Researcher: The target is a DUF2293 domain-containing protein: MQDYGIRTARRVRSEMLTVPKTDGQDPETERTQKREWNRSPLRQYFPRIPDAALERLLDICIDKGVTYNLSQSKIWNMRRLTSIVVAHVRHNYSDYDQLLRDKVDRFDARFRSAEQVWTTLRQWCPWDDSNEVLERCVRATLVRPEDRGADFDPMDIDEDSDDEGDPMDLS

The starting minibinder is: SLLLRDLIFLARVFLGMSEADYRRLRRSARSPDSAIAFIRRWLRENGRDEVLRAVNAVGNDAEAVMEVFRRHRQ

The predicted pose of the binder on its target:
């Protein structure tokens, strides 16, 4: 086997480990690596996230095509991932889905379940500097469309998972 | 600052504070004490005298104030 291949330091630096990289080009291997790419940021933002919730959120993120994007800012990535976690907690750690089945208005259901959601998220993220967008993302889900002003950012919510009564996680 | 974020969030959720008033609270409050002062004024302006009396009774104890919010949820 030939062992004399040489790479310049400039090329090694451009292939930094902070970018998802696959050598096999097998789509299933690439998906698995991209899935796992989100593990470290999710633990950083939610240091006490339960392992079962983390594993489920990794699947949810990759199914949504969401992977930590190094070409975007730290805050952009944090908001995108946090909004997905908020939706997951609302569906799986609150009465929200039951309220919807009981025909409660969607935004009333969000208000009535909001303490359950907040308490769970604060248990997963007990330190202020671990996730500076947490309150903003939860609050954004409570704003009715007619009350959204110029400073509302759709990036703060995961619209696809919250609004139609689809169960995100039935396990 | 954990208590500040919790106070502000629970005021929004349990007291029925509008989005506009919530934004004012967030912009002005720099400490739990200043948030509670804002919330007392808001309660008075909105005719919530029973809740205001309960908040006044516990003083500036942020955890006790949050428990008052839970008992008086809108």
């Amino acid at each position: 086997m030939q062992d004399y291949g040489i790479r310049t330091a400039r090329r090694v630096r451009s292939e930094m480990l902070t970018v998802p990289k696959t050598d096999g080009q097998d789509p299933e291997t690439e998906r698995t690596q991209k899935r796992e790419w989100n593990r470290s940021p999710l633990r950083q933002y939610f240091p006490r996230i339960p392992d079962a919730a983390l594993e489920r959120l990794l699947d949810i993120c990759i199914d949504k095509g969401v992977t930590y994007n190094l070409s975007q800012s730290k805050i952009w990535n944090m908001r995108r991932l946090t909004s997905i976690v908020v939706a997951h907690v609302r569906h799986n750690y609150s009465d929200y889905d039951q309220l919807l089945r009981d025909k409660v208005d969607r935004f009333d259901a969000r208000f009535r379940s909001a303490e359950q959601v907040w308490t769970t998220l604060r248990q997963w993220c007990p330190w202020d500097d671990s996730n500076e967008v947490l309150e903003r993302c939860v609050r954004a889900t409570l704003v009715r469309p007619e009350d959204r002003g110029a400073d509302f950012d759709p990036m703060d919510i995961d619209e696809d998972s919250d609004d139609e009564g689809d169960p995100m996680d039935l396990s | 600052s954990l208590l500040l974020r919790d106070l502000i969030f629970l005021a929004r959720v349990f007291l029925g504070m509008s989005e506009a008033d919530y934004r004012r609270l967030r912009r002005s409050a720099r400490s739990p004490d200043s948030a509670i002062a804002f919330i007392r004024r808001w309660l008075r302006e909105n005719g919530r005298d029973e809740v205001l009396r309960a908040v006044n009774a516990v003083g500036n104890d942020a955890e006790a104030v949050m428990e008052v919010f839970r008992r008086h949820r809108q």

All structures and shifts in binding here are computational predictions, unconfirmed by measurement.

What does L2T/E19L do to the binder?

Modeller: The modelled interaction gets weaker, so the starting design remains the baseline. Binder Leu2, in a loop, rests against target Arg122 and Pro126, while Glu19 in binder helix 2 forms a salt bridge with target Arg139. The mutant has no reliable placement, so smaller packing surface and lost charge are only possible explanations.

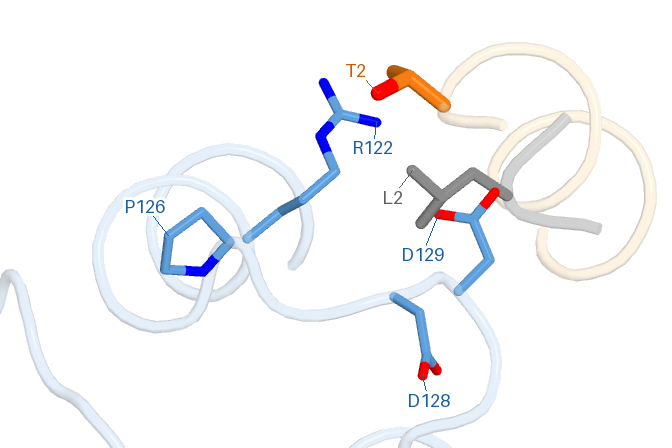
L2T near target Arg122 and Pro126, with the old side chain gray, the new one orange and target residues blue. In every panel, a dashed line is a polar contact in that particular model; some don't hold up in repeat predictions, and the text doesn't count them.

Researcher: What about R5Q/R12Y/F14N, in helix 1?

Modeller: This strengthens the modelled interaction and becomes the baseline. Binder Arg12 has no steady partner, whereas Tyr12 lies against target Arg139. Binder Gln5 gives up a salt bridge to target Asp128, and Asn14 only grazes target Glu115, where the phenylalanine packs. The new aromatic contact may outweigh those losses, but no mutation is isolated.

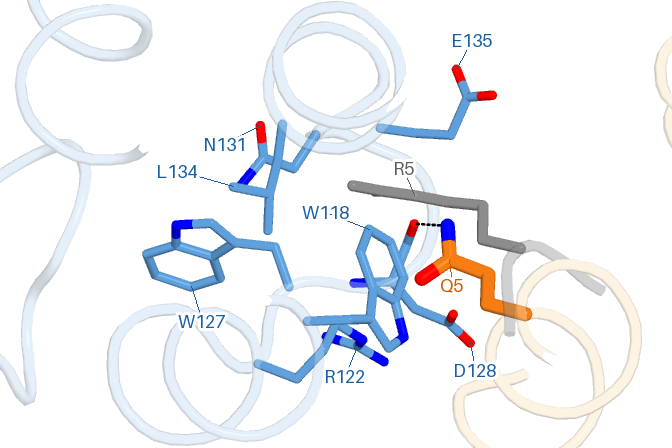
R5Q with target Trp118, Arg122, Trp127 and Asp128.

Researcher: And Q5R/N14V?

Modeller: The modelled interaction is essentially unchanged, and the baseline stays. Binder Arg5 now pairs with target Glu135, and binder Val14 sits against target Glu115. Both replace glancing contacts, so closer contact alone does not seem to guarantee a gain.

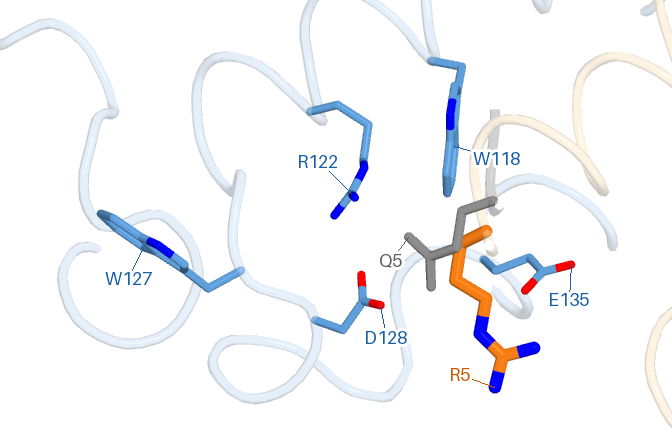
Q5R with target Trp118, Asp128 and Glu135.

Researcher: How does F9Y/L10I/Y22F fare?

Modeller: The modelled interaction gets much weaker. In the baseline, binder Phe9 nestles against target Trp118 and Val138, Leu10 meets target Glu115, and Tyr22 hydrogen-bonds to target Glu135. The mutations add a hydroxyl at a hydrophobic contact, put a beta-branched residue in a helix and remove a hydrogen-bonding hydroxyl. Any could hurt, and there is no dependable pose to inspect.

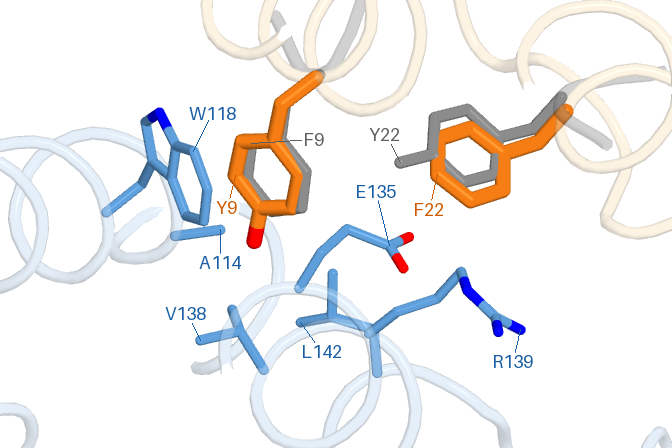
F9Y and Y22F with target Trp118, Glu135, Val138 and Arg139.

Researcher: What happens with L2E/E19I?

Modeller: The modelled interaction gets stronger, and both are carried forward. Binder Ile19 trades the salt bridge with target Arg139 for packing against that residue and Val143, suggesting that this patch accepts a nonpolar side chain. Binder Glu2 just brushes target Asp129, losing the leucine's packing. Elsewhere, binder Phe9 gains target Leu142, and binder Tyr12 leaves target Arg139. The credit cannot be divided between the mutations.

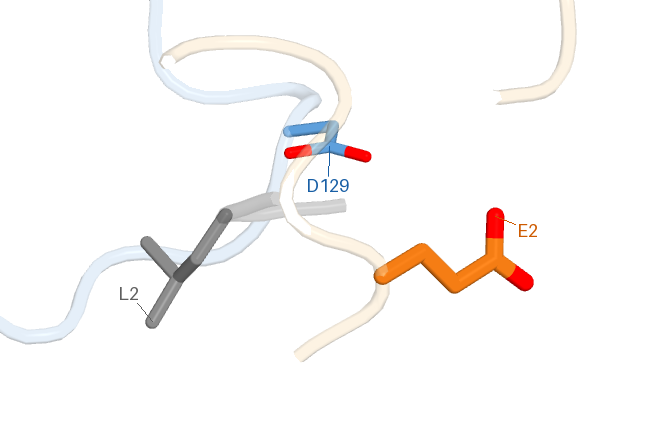
L2E near target Asp129, with the old binder laid onto the new pose.

Researcher: And V51A/E63A?

Modeller: A stronger modelled interaction makes this the baseline. These positions, in binder helices 4 and 5, have no steady target contact before or after, so the contacts do not explain the gain.

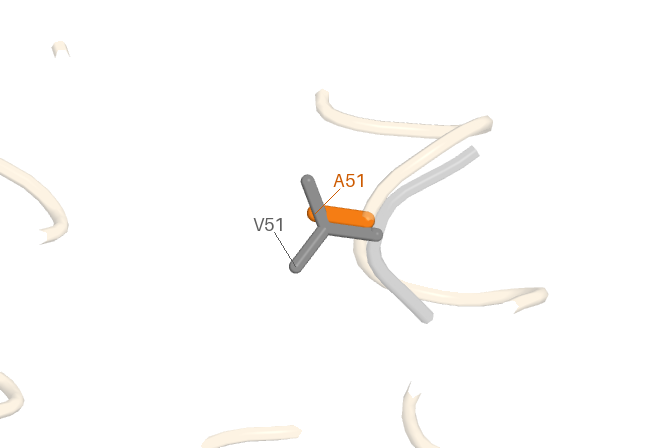
V51A, with no target residue close enough to draw.

Researcher: What does L10I/R26L do?

Modeller: It makes the modelled interaction far weaker. Arg26 in binder helix 2 both packs against target Glu135 and forms a salt bridge with it, while leucine hardly reaches it. Binder Ile10 keeps the contact with target Glu115, and binder Phe9 adds target Ala114. The lost charge pair is the visible suspect, although isoleucine may also suit helix 1 less well.

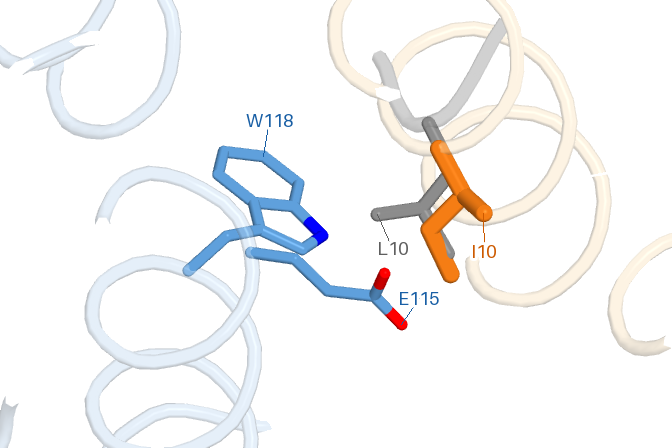
L10I beside target Glu115 and Trp118.

Researcher: How about A29G/P32V/E50D?

Modeller: The modelled interaction strengthens, and all three join the baseline. They sit in a binder loop, helix 3 and helix 4, respectively, and neither old nor new residues steadily touch the target. Binder Tyr22 stops packing against target Glu135, which hardly explains a gain. An effect on the binder's own shape is possible.

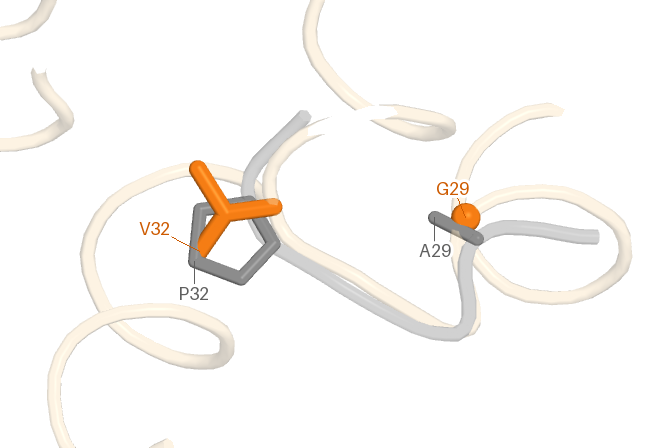
A29G and P32V, with no target residue within drawing range.

Researcher: What comes of Q5E/Y12R?

Modeller: A much weaker modelled interaction, with no trustworthy pose. In this baseline, binder Gln5 leans on target Trp118, and binder Tyr12 covers target Phe111 and Leu142. Both mutations put a charge against hydrophobic side chains, which may be costly. The starting design does accommodate Arg12, though, so arginine alone need not prevent docking.

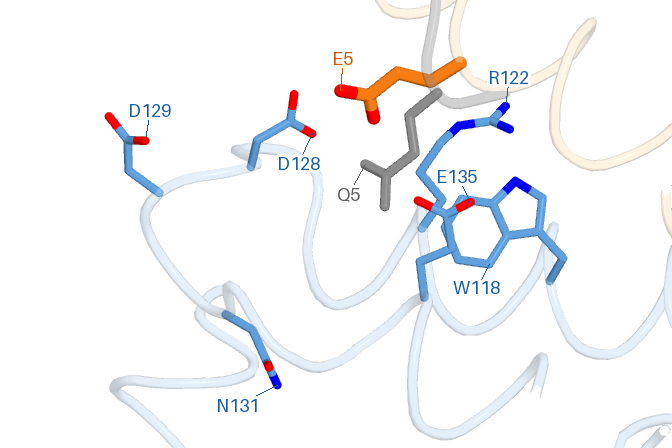
Q5E with target Trp118, Arg122, Asp128 and Glu135.

Researcher: And F9Y/G16P/I19N?

Modeller: The modelled interaction weakens sharply, and the mutant cannot be placed with confidence. Binder Phe9 normally contacts target Trp118, Val138 and Leu142, and binder Ile19 contacts target Arg139 and Val143. More polar replacements may fit these surfaces poorly. Proline could also distort the binder loop where Gly16 skims target Phe111.

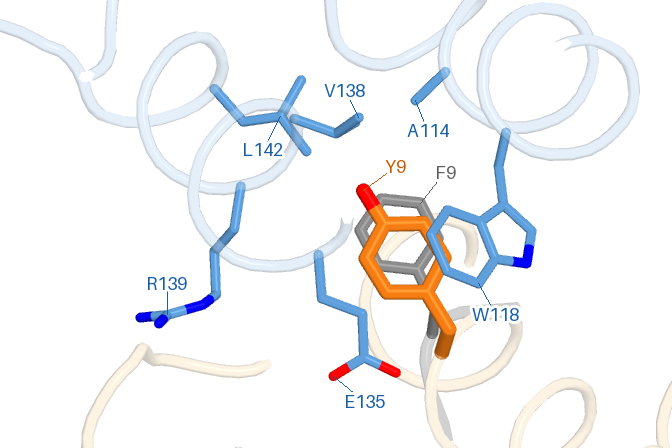
F9Y among target Trp118, Val138 and Leu142.

Researcher: What is the effect of S1K/D6H?

Modeller: The modelled interaction is far weaker, leaving no reliable pose. Binder Ser1 only grazes target Asp129, but Asp6 in binder helix 1 hydrogen-bonds to target Trp118 and forms a salt bridge with target Arg122. A bulkier, mostly neutral histidine probably cannot do both jobs.

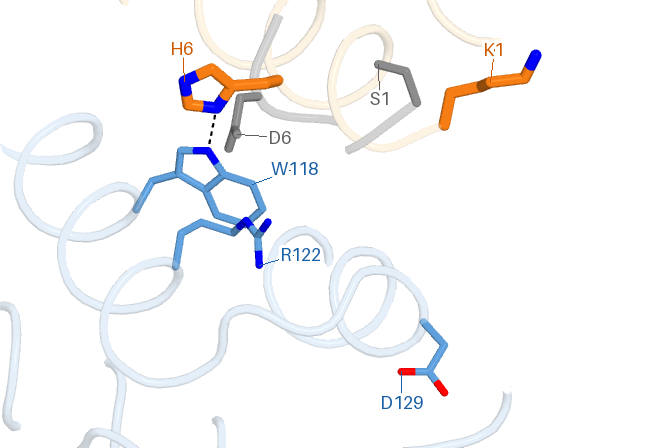
D6H and S1K with target Trp118, Arg122 and Asp129.

Researcher: What about S1L/D6E/R70L?

Modeller: This greatly weakens the modelled interaction, and the placement is uncertain. Glutamate keeps the charge of binder Asp6, but its extra length may spoil the fit to target Trp118 and Arg122. Replacing Arg70 in binder helix 5 also removes a salt bridge to target Glu115, and the binder's lightly engaged tip turns hydrophobic, so length is only one candidate.

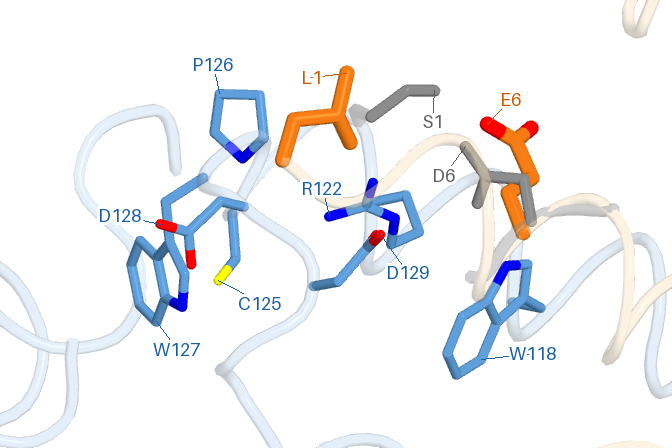
D6E and S1L near target Trp118, Arg122 and Asp129, with the mutant laid onto the earlier design's pose.

Researcher: And E2D/D6H?

Modeller: Again the modelled interaction gets much weaker, without a credible pose. In the baseline, binder Glu2 has a backbone hydrogen bond with target Arg122, which aspartate could in principle keep. That points toward the loss of binder Asp6's bonds to target Trp118 and Arg122, although D6H is not tested alone.

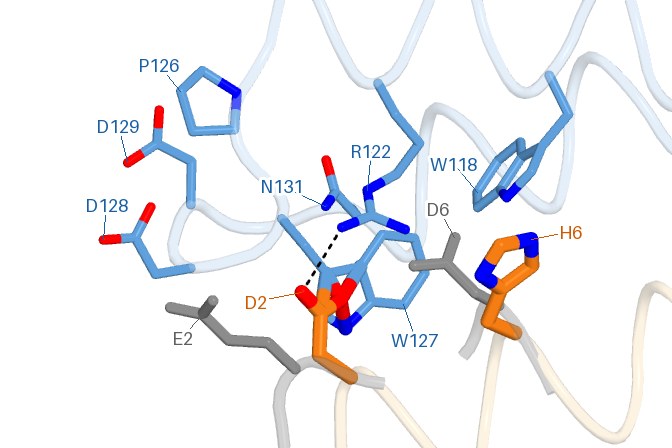
E2D and D6H with target Trp118, Arg122 and Asp129.

Researcher: How does Q5P/M17V/I19M compare?

Modeller: Its modelled interaction is much weaker. Binder position 5 shifts from target Trp118 to Arg122, binder loop residue 17 loses a faint contact with target Phe111, and binder Met19 keeps target Arg139 but misses Val143. Binder Tyr22 regains packing on target Glu135. Lost hydrophobic contacts may be responsible, as may proline disturbing helix 1.

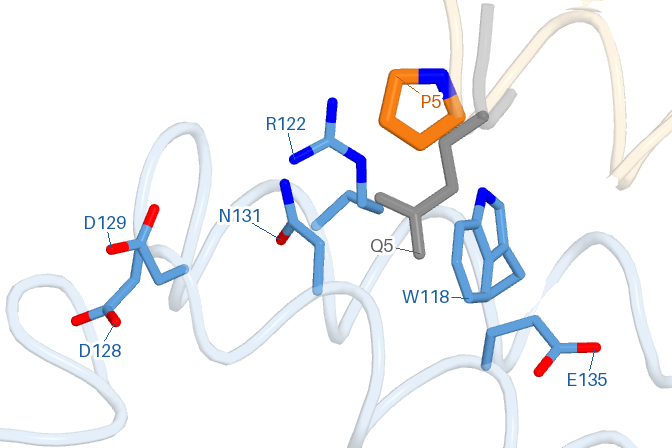
Q5P near target Trp118 and Arg122.

Researcher: What happens with L4G/F9Y/V13Y?

Modeller: The modelled interaction becomes far weaker, and no convincing pose emerges. Binder Val13 fits against target Phe111, Ala114 and Glu115, where tyrosine may be too large. Binder Tyr9 again brings a hydroxyl to a hydrophobic patch. Binder Leu4 has no steady target contact, but glycine there could loosen helix 1.

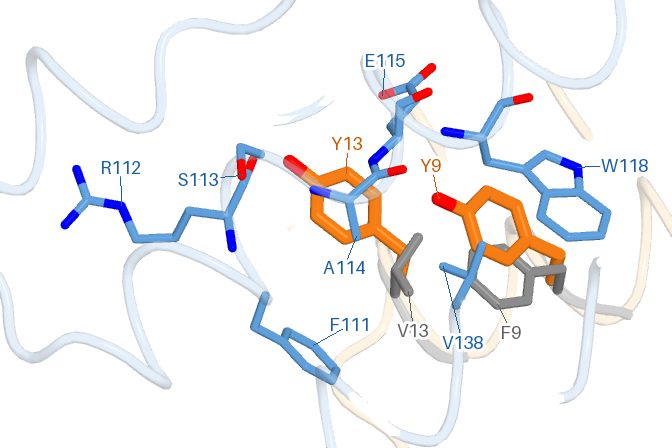
F9Y and V13Y near target Phe111, Ala114, Glu115 and Trp118, with the mutant laid onto the earlier design's pose.

Researcher: Which design is best overall?

Modeller: The one carrying L2E/R5Q/R12Y/F14N/E19I/A29G/P32V/E50D/V51A/E63A. Its modelled interaction is far stronger than the starting design's, and its interface is confidently predicted.

Its sequence is: SELLQDLIFLAYVNLGMSIADYRRLRRSGRSVDSAIAFIRRWLRENGRDDALRAVNAVGNDAAAVMEVFRRHRQ

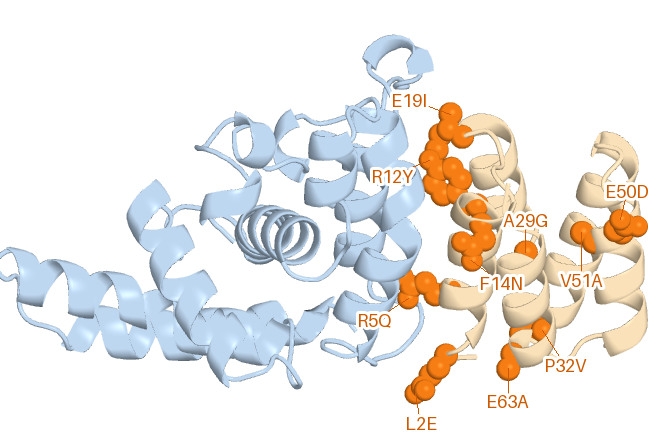
The final complex, with the target pale blue, the binder pale orange and side chains that differ from the start as orange spheres.

Researcher: What does this target want from a binder?

Modeller: The predictions favor a hydrophobic centre bordered by polar partners. On binder helix 1, aromatic Phe9 and Tyr12 and compact Val13 together cover target Phe111, Ala114, Trp118, Val138 and Leu142. Nonpolar Ile19 on binder helix 2 extends the packing to target Arg139 and Val143. A short acidic side chain at binder position 6 links target Trp118 and Arg122, with neutral Gln5 alongside it on the binder.

The target's glutamates pair with positive charges and hydrogen-bond donors. Target Glu135 takes binder Arg26 and Tyr22, while target Glu115 takes binder Arg70, Arg73 and Asn14, plus packing from Leu10.

The predictions disfavor mutants that replace binder Asp6 or put tyrosine at position 9. With less evidence, they also argue against losing Arg26 or Arg70, enlarging Val13, or placing proline or glycine in helix 1. Every mutant combines mutations, so these preferences for individual positions remain inferences.